The target is an acyl-ACP desaturase from Bacteroidota.

Target sequence: MGTGSDPYRSFVYTSFQELATNVSHRRVASLSKKSGNHLLAKMCGLVAADEARHANAYKHFVTRIFELDPSEMMLAFEDMMKRKIVMPAHFLRESGMKISELWAHFSDAAQRCMVYTTQDYIDILISLIKEWGIEEISGLNNEAEKARDYLMNLPQRLQRLSERIKIPEKQYEFKWLSV

Starting binder sequence: DELKKKIKILKSLIKILEKLSKTADDETKKIIKFFIKKNKKMLKIVEKKEKNDDGDDDEKTFEIIDYANINFFFTQFLIFIIQLKQEEKKKKKQ

Co-folded model of the target and the binder:
């Protein structure tokens, strides 16, 4: 997990991760139901419901921390986004980061199946910025003001990047995965 | 509680993966066996924590739940993709 100021960074990571897996599981559930796999659909739905409850709880914790310690919470939020948590492989490749072969294959498959996409990553970020009221938080020191500026501009930067990546892609082929 | 639910889901995923392994091609079977091993490891971890859960180590419990949820996504998505691949093969034969 690599979280330096453990509770603050952990709460940001978990808020984002639970939202990402929630949307992913809801979409796998829908696809599984259409394919006739009602057991998998039910299991995905149960996990998604748990993920929604967890995401709401951790988002509320972060809201309270922004009230009590706004500068350090803002720095934690920026730090986790700079670590590119739960980021789709297409974004990671453009940044030059090394990614595990497993994540690369799954992330690309999830994008192709519309289960978890670059747009979903951006939408989750926007929803957290809005939920936590990042633009309106007062009492920030100079470092945290810079962190806020980074976070407020990040969705647009990622949207522009996403539009460039659409390549033809060719991509590599899923040697063990044909979707 | 949440740990007991995770144990139930893990056991179901392992059973499904074992069934899928029997009809998978060699390359897919290797991937399924990797996920069976991962889910069995996760099951042991969650079962140990559930037995020892006294409520004092919430950070450790949180970390275990977080890893379990990530494991669920990879496993459940893999199962969906394998089943989609198998349905494509049935259409080809018809």
């Amino acid at each position: 997990m690599g979280t330096g100021s453990d509770p603050y960074r952990s709460f940001v990571y978990t808020s984002f991760q639970e939202l990402a897996t929630n949307v992913s599981h809801r979409r796998v559930a829908s696809l599984s139901k259409k394919s006739g796999n009602h057991l998998l659909a039910k299991m995905c739905g149960l996990v998604a419901a748990d993920e929604a409850r967890h995401a709401n709880a951790y988002k509320h914790f972060v809201t309270r921390i922004f009230e009590l310690d706004p500068s350090e919470m803002m720095l934690a939020f920026e730090d986790m986004m700079k670590r590119k948590i739960v980021m789709p492989a297409h974004f990671l490749r453009e940044s030059g980061m090394k990614i595990s072969e497993l994540w690369a294959h799954f992330s690309d498959a999830a994008q192709r199946c519309m289960v978890y996409t670059t747009q979903d990553y951006i939408d989750i970020l926007i929803s957290l910025i809005k939920e936590w009221g990042i633009e309106e938080i007062s009492g920030l020191n100079n470092e945290a003001e810079k962190a806020r500026d980074y976070l407020m501009n990040l969705p647009q930067r990622l949207q522009r990047l996403s539009e460039r990546i659409k390549i033809p892609e060719k991509q590599y082929e899923f040697k063990w995965l044909s979707v | 509680d949440e740990l007991k639910k995770k144990i139930k889901i893990l056991k179901s995923l392992i059973k499904i993966l074992e069934k899928l392994s029997k009809t998978a091609d060699d390359e897919t079977k290797k991937i399924i066996k990797f996920f069976i091993k991962k889910n069995k490891k996760m099951l042991k971890i969650v079962e140990k924590k559930e037995k020892n859960d006294d409520g004092d180590d919430d950070e450790k419990t949180f970390e275990i739940i977080d890893y379990a949820n990530i494991n669920f996504f990879f496993t459940q998505f893999l199962i969906f993709i394998i089943q989609l691949k198998q349905e494509e093969k049935k259409k080809k034969k018809q």

Every structure and outcome here is a computed prediction, with no binding measurements behind it.

Problem: In round 1, how does the starting binder respond to I9→T/F62→K/Y67→R?

Solution: It ranks worse, so the start remains the working design. F62 rests against target T14 and Y58, while I9 and Y67 only graze the target. The variant cannot be placed with confidence, leaving the cause unclear.

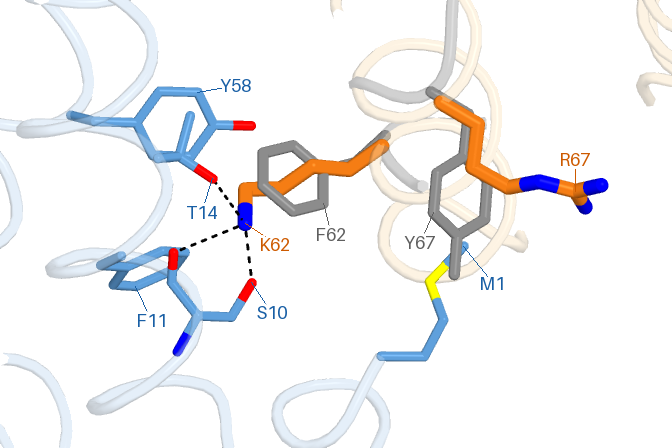
F62→K and Y67→R near target M1, T14 and Y58, with old side chains gray, new ones orange and target residues blue. These views use one predicted model apiece and draw its polar contacts as dashes; the discussion ignores those that don't recur across predictions.

Problem: What does I65→Y/N69→Y do in round 2?

Solution: The ranking holds about level, and the pair is not kept. Y69 trades a hydrogen bond to target E18 for one to H54, and lies against target E18, V47 and E51. Y65 finds no lasting partner. Touching more of the target need not improve a design.

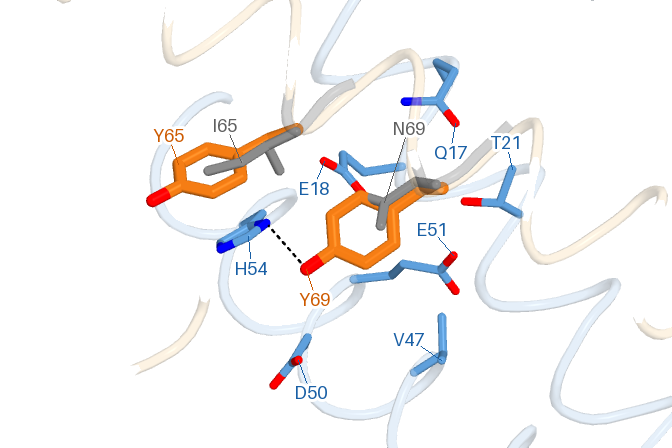
N69→Y and I65→Y near target E18, V47, E51 and H54.

Problem: Round 3 brings I16→M/E27→K. What follows?

Solution: The variant is a far better predicted binder and becomes the working design. In binder helix 1, M16 extends isoleucine's contact with target M43 to L39 and L40, a greasy patch suited to a flexible nonpolar chain. In helix 2, K27 hydrogen-bonds to the backbone of target K175 and leans on W176, while binder D25 and T28 gain hydrogen bonds to target S178. Either mutation, or both, could be responsible.

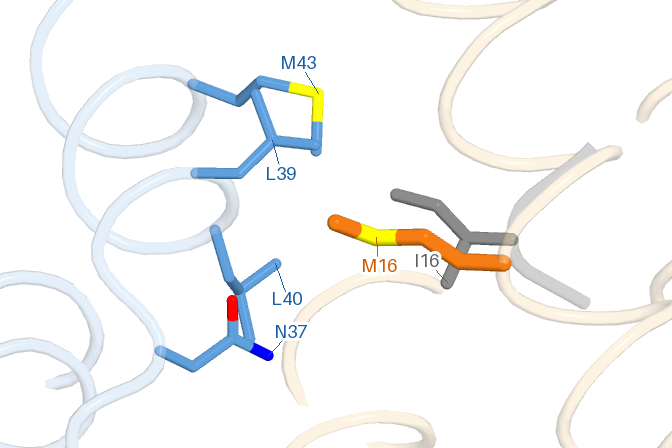
I16→M beside target L39, L40 and M43.

Problem: Does D26→K matter in round 4?

Solution: It is predicted to be harmless but no help, and is dropped. Neither side chain holds on to the target, which probably explains why reversing the charge matters so little.

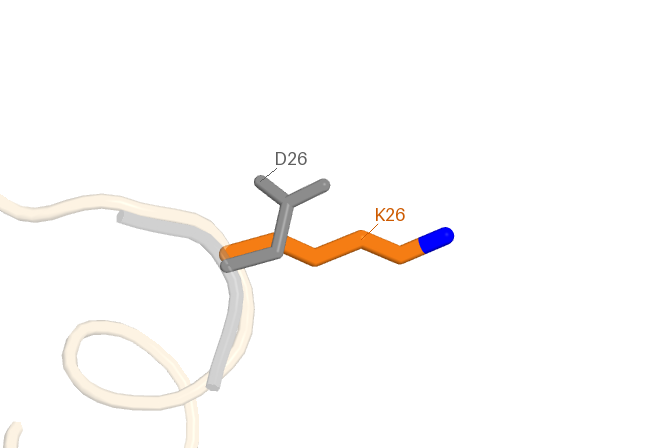
D26→K, with no target residue close enough to draw.

Problem: How does N69→E fare in round 5?

Solution: It is predicted to stabilize the complex and is kept. In the working design, N69 on helix 3 sits against target E51. The longer glutamate keeps that contact and adds a hydrogen bond to target H54, which may outweigh the repulsion expected from target E18 and E51.

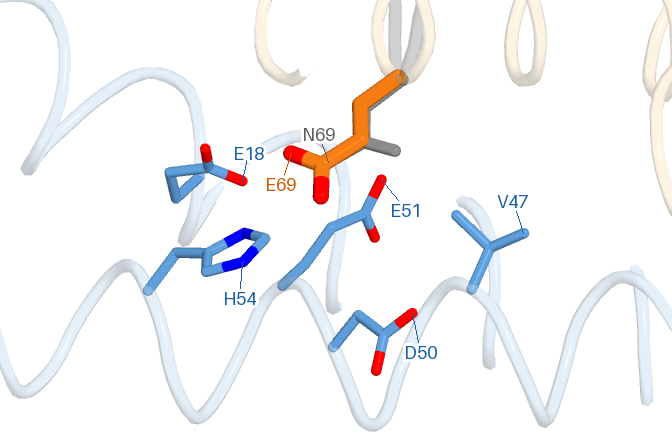
N69→E among target E18, E51 and H54.

Problem: What comes of I31→T in round 6?

Solution: This mutation ranks worse and is discarded. I31 only brushes target W176 and L177, whereas threonine meets both and hydrogen-bonds to the W176 backbone. However, binder I81 and K85 lose contacts with target L177, so the new bond may come at the expense of the surrounding fit.

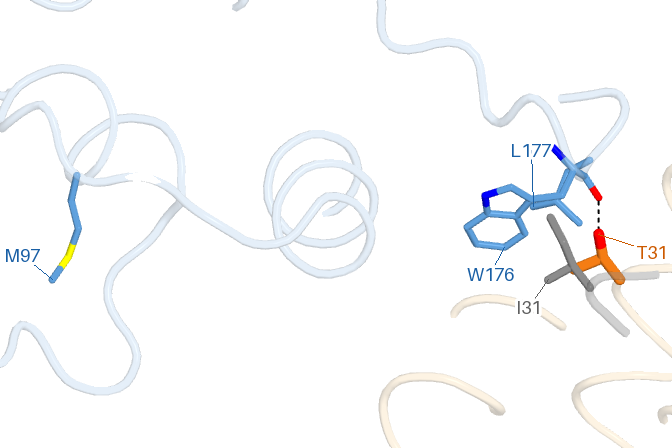
I31→T beside target W176 and L177.

Problem: Round 7 tries E69→L. With what result?

Solution: Leucine is predicted to destabilize the complex greatly, so E69 stays. L69 still touches target E51 and removes the like-charge pairing, but cannot hydrogen-bond to target H54. A nonpolar side chain seems poorly suited to this polar site.

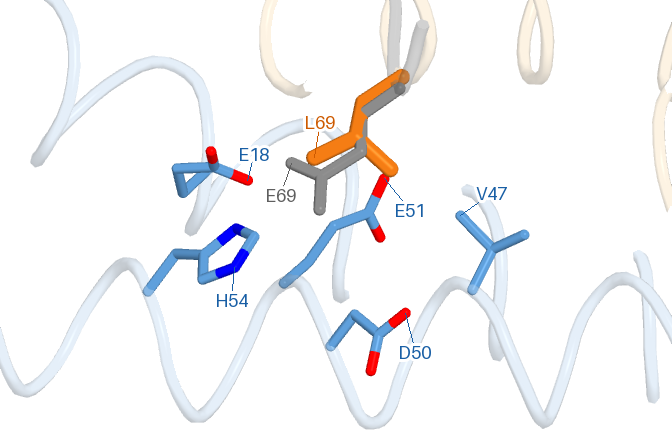
E69→L among target E18, E51 and H54.

Problem: Where does K6→E/F77→K lead in round 8?

Solution: It gives a far poorer predicted binder, which is set aside. K6 forms a salt bridge with target D50, and F77 nestles among target F106, A109, A110, C113 and V115. The variant has no reliable placement. Facing an acid with an acid and burying a charge are both plausible causes.

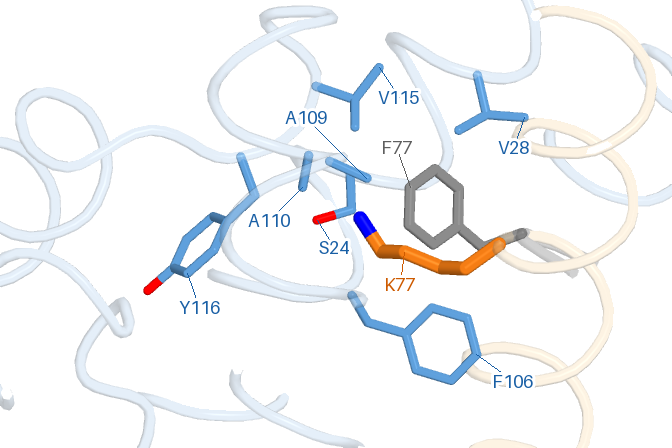
F77→K near target F106, A109, A110 and V115.

Problem: What is the effect of Y67→F/F74→Y/F77→W/I81→V in round 9?

Solution: The set ranks far worse and is not adopted. W77 reaches target V28 and hydrogen-bonds to the F106 backbone, but loses C113. The shorter V81 keeps target F174 while giving up W176 and L177. Y74 adds target W103, and position 67 stays free. Crowding at 77 or a gap at 81 might explain the drop.

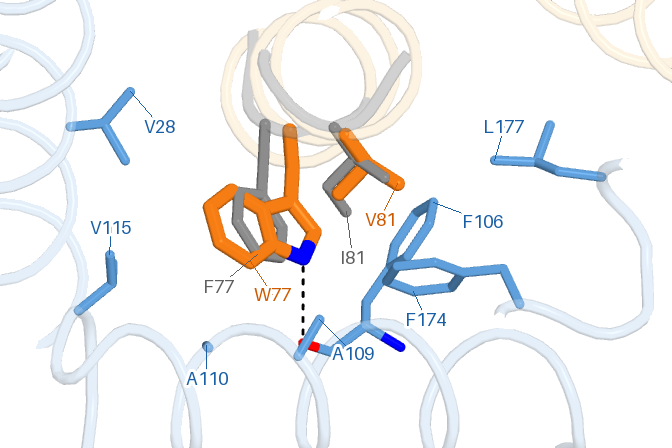
F77→W and I81→V near target V28, F106, F174 and L177.

Problem: How does A24→L/F35→L/F62→Y/Q83→M compare in round 10?

Solution: The combination is predicted to be very harmful, and the working design stands. Beforehand, F35 touches target F106, F62 touches target T14 and Y58, and Q83 hydrogen-bonds to target N37, which methionine could hardly replicate. No dependable complex emerges to show which change matters.

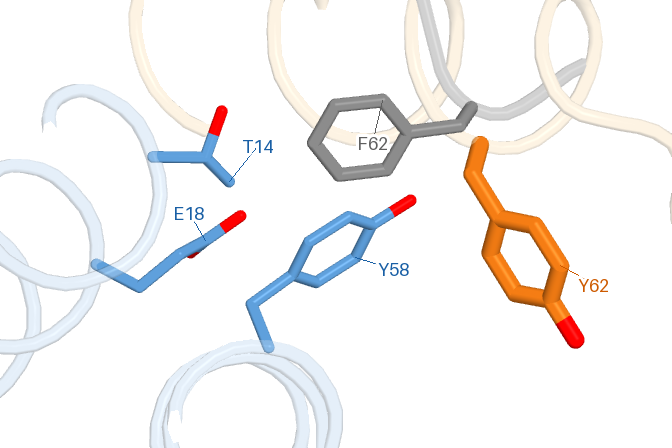
F62→Y near target T14, E18 and Y58, with the variant laid onto the earlier design's pose.

Problem: What happens with L13→W/F34→L/F62→Y/I81→Q in round 11?

Solution: These mutations rank far worse and are left behind. L13 lies against target M43, and I81 against target F174, W176 and L177. Extra bulk at 13 or polarity at 81 could spoil those nonpolar contacts, though the variant's position is too uncertain to tell. F62→Y is shared with round 10 and is also a suspect.

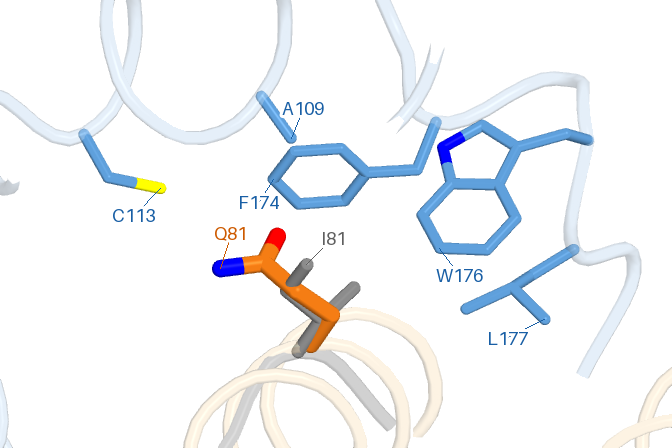
I81→Q near target F174, W176 and L177, with the variant laid onto the earlier design's pose.

Problem: Round 12 tests F62→K/F72→I/Q76→M/K85→L. What is the verdict?

Solution: The result is a poorer predicted binder, so nothing carries forward. K62 gains hydrogen bonds to target S10 and T14, but I72 draws back from target V47. M76 touches more surface while forfeiting the hydrogen bond to target H25, and L85 loses those to the backbone of target F174 and L177. The lost bonds may outweigh the gains.

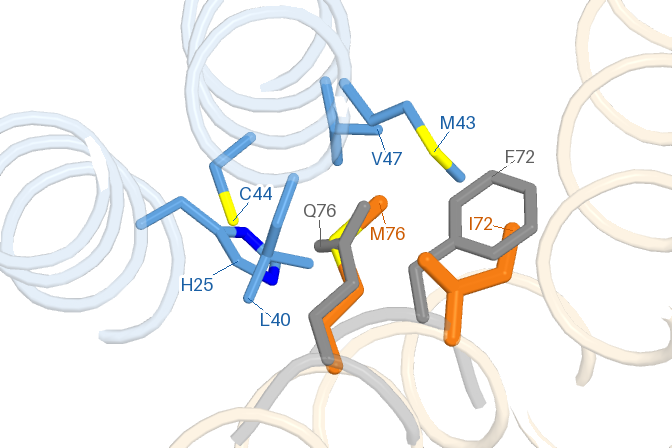
Q76→M and F72→I near target H25, L40, C44 and V47.

Problem: What does round 13 show for S12→N/D66→Q/F72→M/F80→L?

Solution: Together they are predicted to be helpful, giving a new working design. Q66 removes a negative charge near target E18 and hydrogen-bonds to T14 as well as Q17. L80 touches target V28 in addition to L31. N12 stays on target M43, and M72 only skims target H25 and V47. Charge relief and a snugger leucine are plausible contributors, but neither is tested alone.

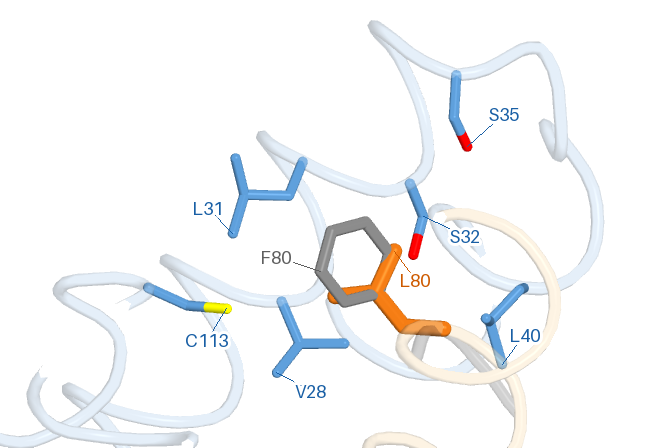
F80→L near target V28, L31 and S32.

Problem: How is I9→F/K85→F received in round 14?

Solution: The pair ranks worse and is dropped. F9 spreads from target M43 onto L46 and V47. F85 keeps lysine's nonpolar contacts but loses its hydrogen bonds to the backbone of target F174 and L177. As in round 12, this suggests that lysine's amino group is useful here.

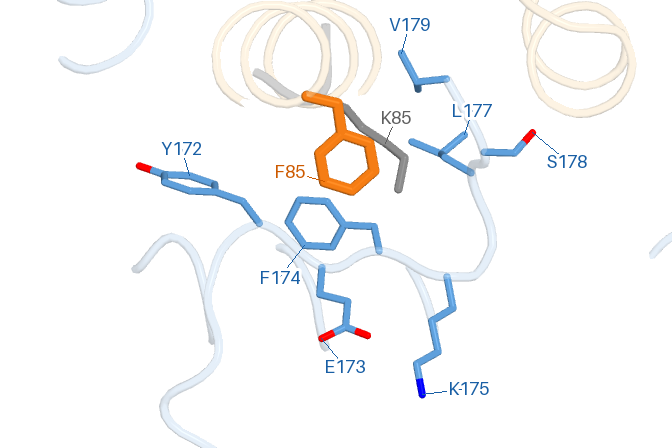
K85→F beside target F174, L177 and V179.

Problem: What about Y67→F/L78→M/K89→W in round 15?

Solution: These are predicted to destabilize the complex and are not retained. M78 adds target W176, while F67 leaves target M1. W89 abandons target V179, whose backbone K89 had hydrogen-bonded, and binder K85 loses its backbone partners too. A looser hold on the target's C-terminal loop may be the cost.

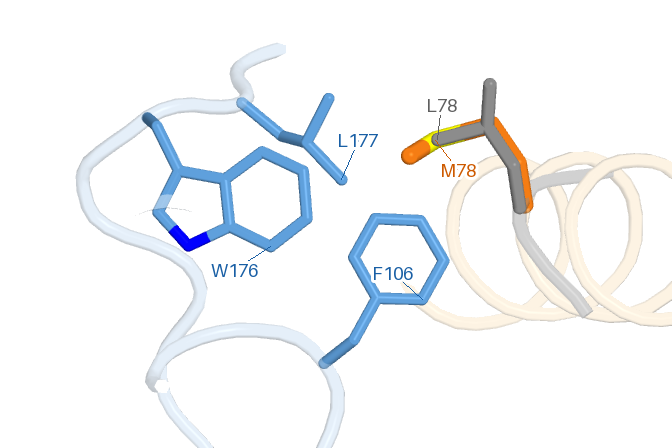
L78→M near target F106, W176 and L177.

Problem: In round 16, what does F62→V/Q66→R/Q76→D bring?

Solution: The ranking barely moves, and the working design is unchanged. V62 retains only target Y58, and R66 touches target Q17 without glutamine's hydrogen bonds. D76 preserves the hydrogen bond to target H25. Positions 62 and 66 appear to have some latitude, unless the effects cancel.

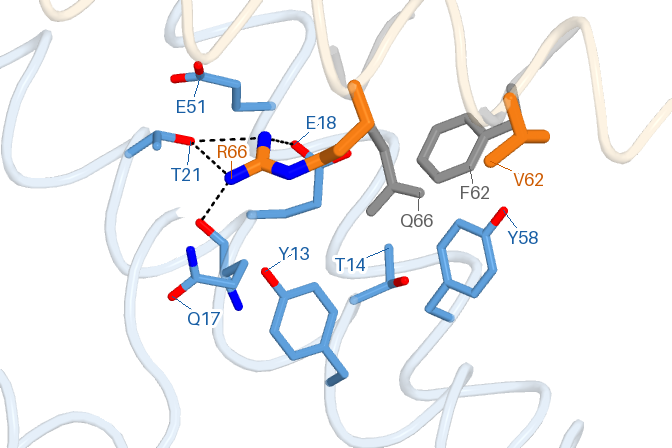
Q66→R and F62→V near target T14, Q17 and Y58.

Problem: Does F35→M/Y67→K/E69→Q shift things in round 17?

Solution: The set is predicted to be neutral and is not taken up. M35 and K67 lose contact with target F106 and M1, respectively. Q69 hydrogen-bonds to target H54 and E18, suggesting that position 69 needs polarity and reach more than charge.

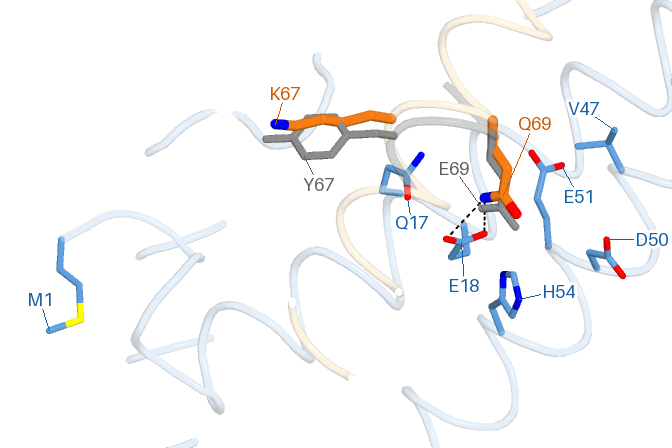
E69→Q and Y67→K near target M1, E18, E51 and H54.

Problem: How does D25→G/T28→S/Y67→K perform in round 18?

Solution: It ranks better and becomes the working design. G25, in the loop before helix 2, replaces aspartate's hydrogen bond to target S178 with bonds from its own backbone. The backbones of binder D26, K27 and S28 also engage target S178, while K67 again leaves target M1. Smaller residues may let the chains approach more closely, although no mutation is isolated.

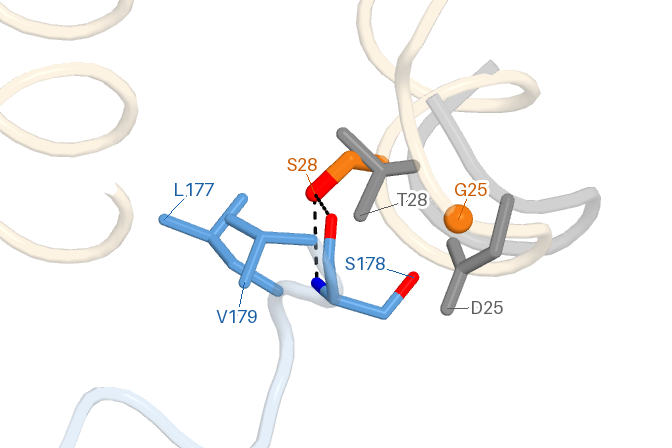
T28→S and D25→G beside target L177, S178 and V179.

The round 18 design is the best overall and ranks far better than the start, with a confidently predicted interface. It carries S12→N/I16→M/D25→G/E27→K/T28→S/D66→Q/Y67→K/N69→E/F72→M/F80→L.

Final binder sequence: DELKKKIKILKNLIKMLEKLSKTAGDKSKKIIKFFIKKNKKMLKIVEKKEKNDDGDDDEKTFEIIQKAEINMFFTQFLILIIQLKQEEKKKKKQ

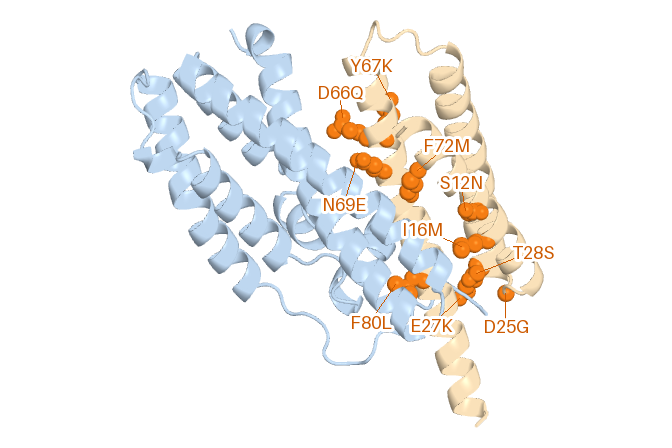
The whole final complex, with the target pale blue, the binder pale orange and side chains that differ from the start as orange spheres.

For this target, the predictions favor a nonpolar core bordered by hydrogen bonds. Binder helix 3 carries much of it, with F73, F74 and F77 against the surface around target F106 and V115, L80 on target V28 and L31, and I81 on target F174, W176 and L177. Helix 1 covers target M43 with I9, L13 and M16, and offers K5 and K6 to target D50.

Among polar contacts, the predictions favor glutamate or glutamine at 69 for target H54, and a hydrogen-bonding side chain at 76 for target H25. The target's C-terminal loop is best met by small residues at 25 and 28 and lysines at 27 and 85.

The clearest things to avoid are leucine at 69 and threonine at 31, each tested alone. Replacing F77 or I81, putting tyrosine at 62, or making 85 nonpolar also looks unfavorable, though that evidence comes only from combined mutations.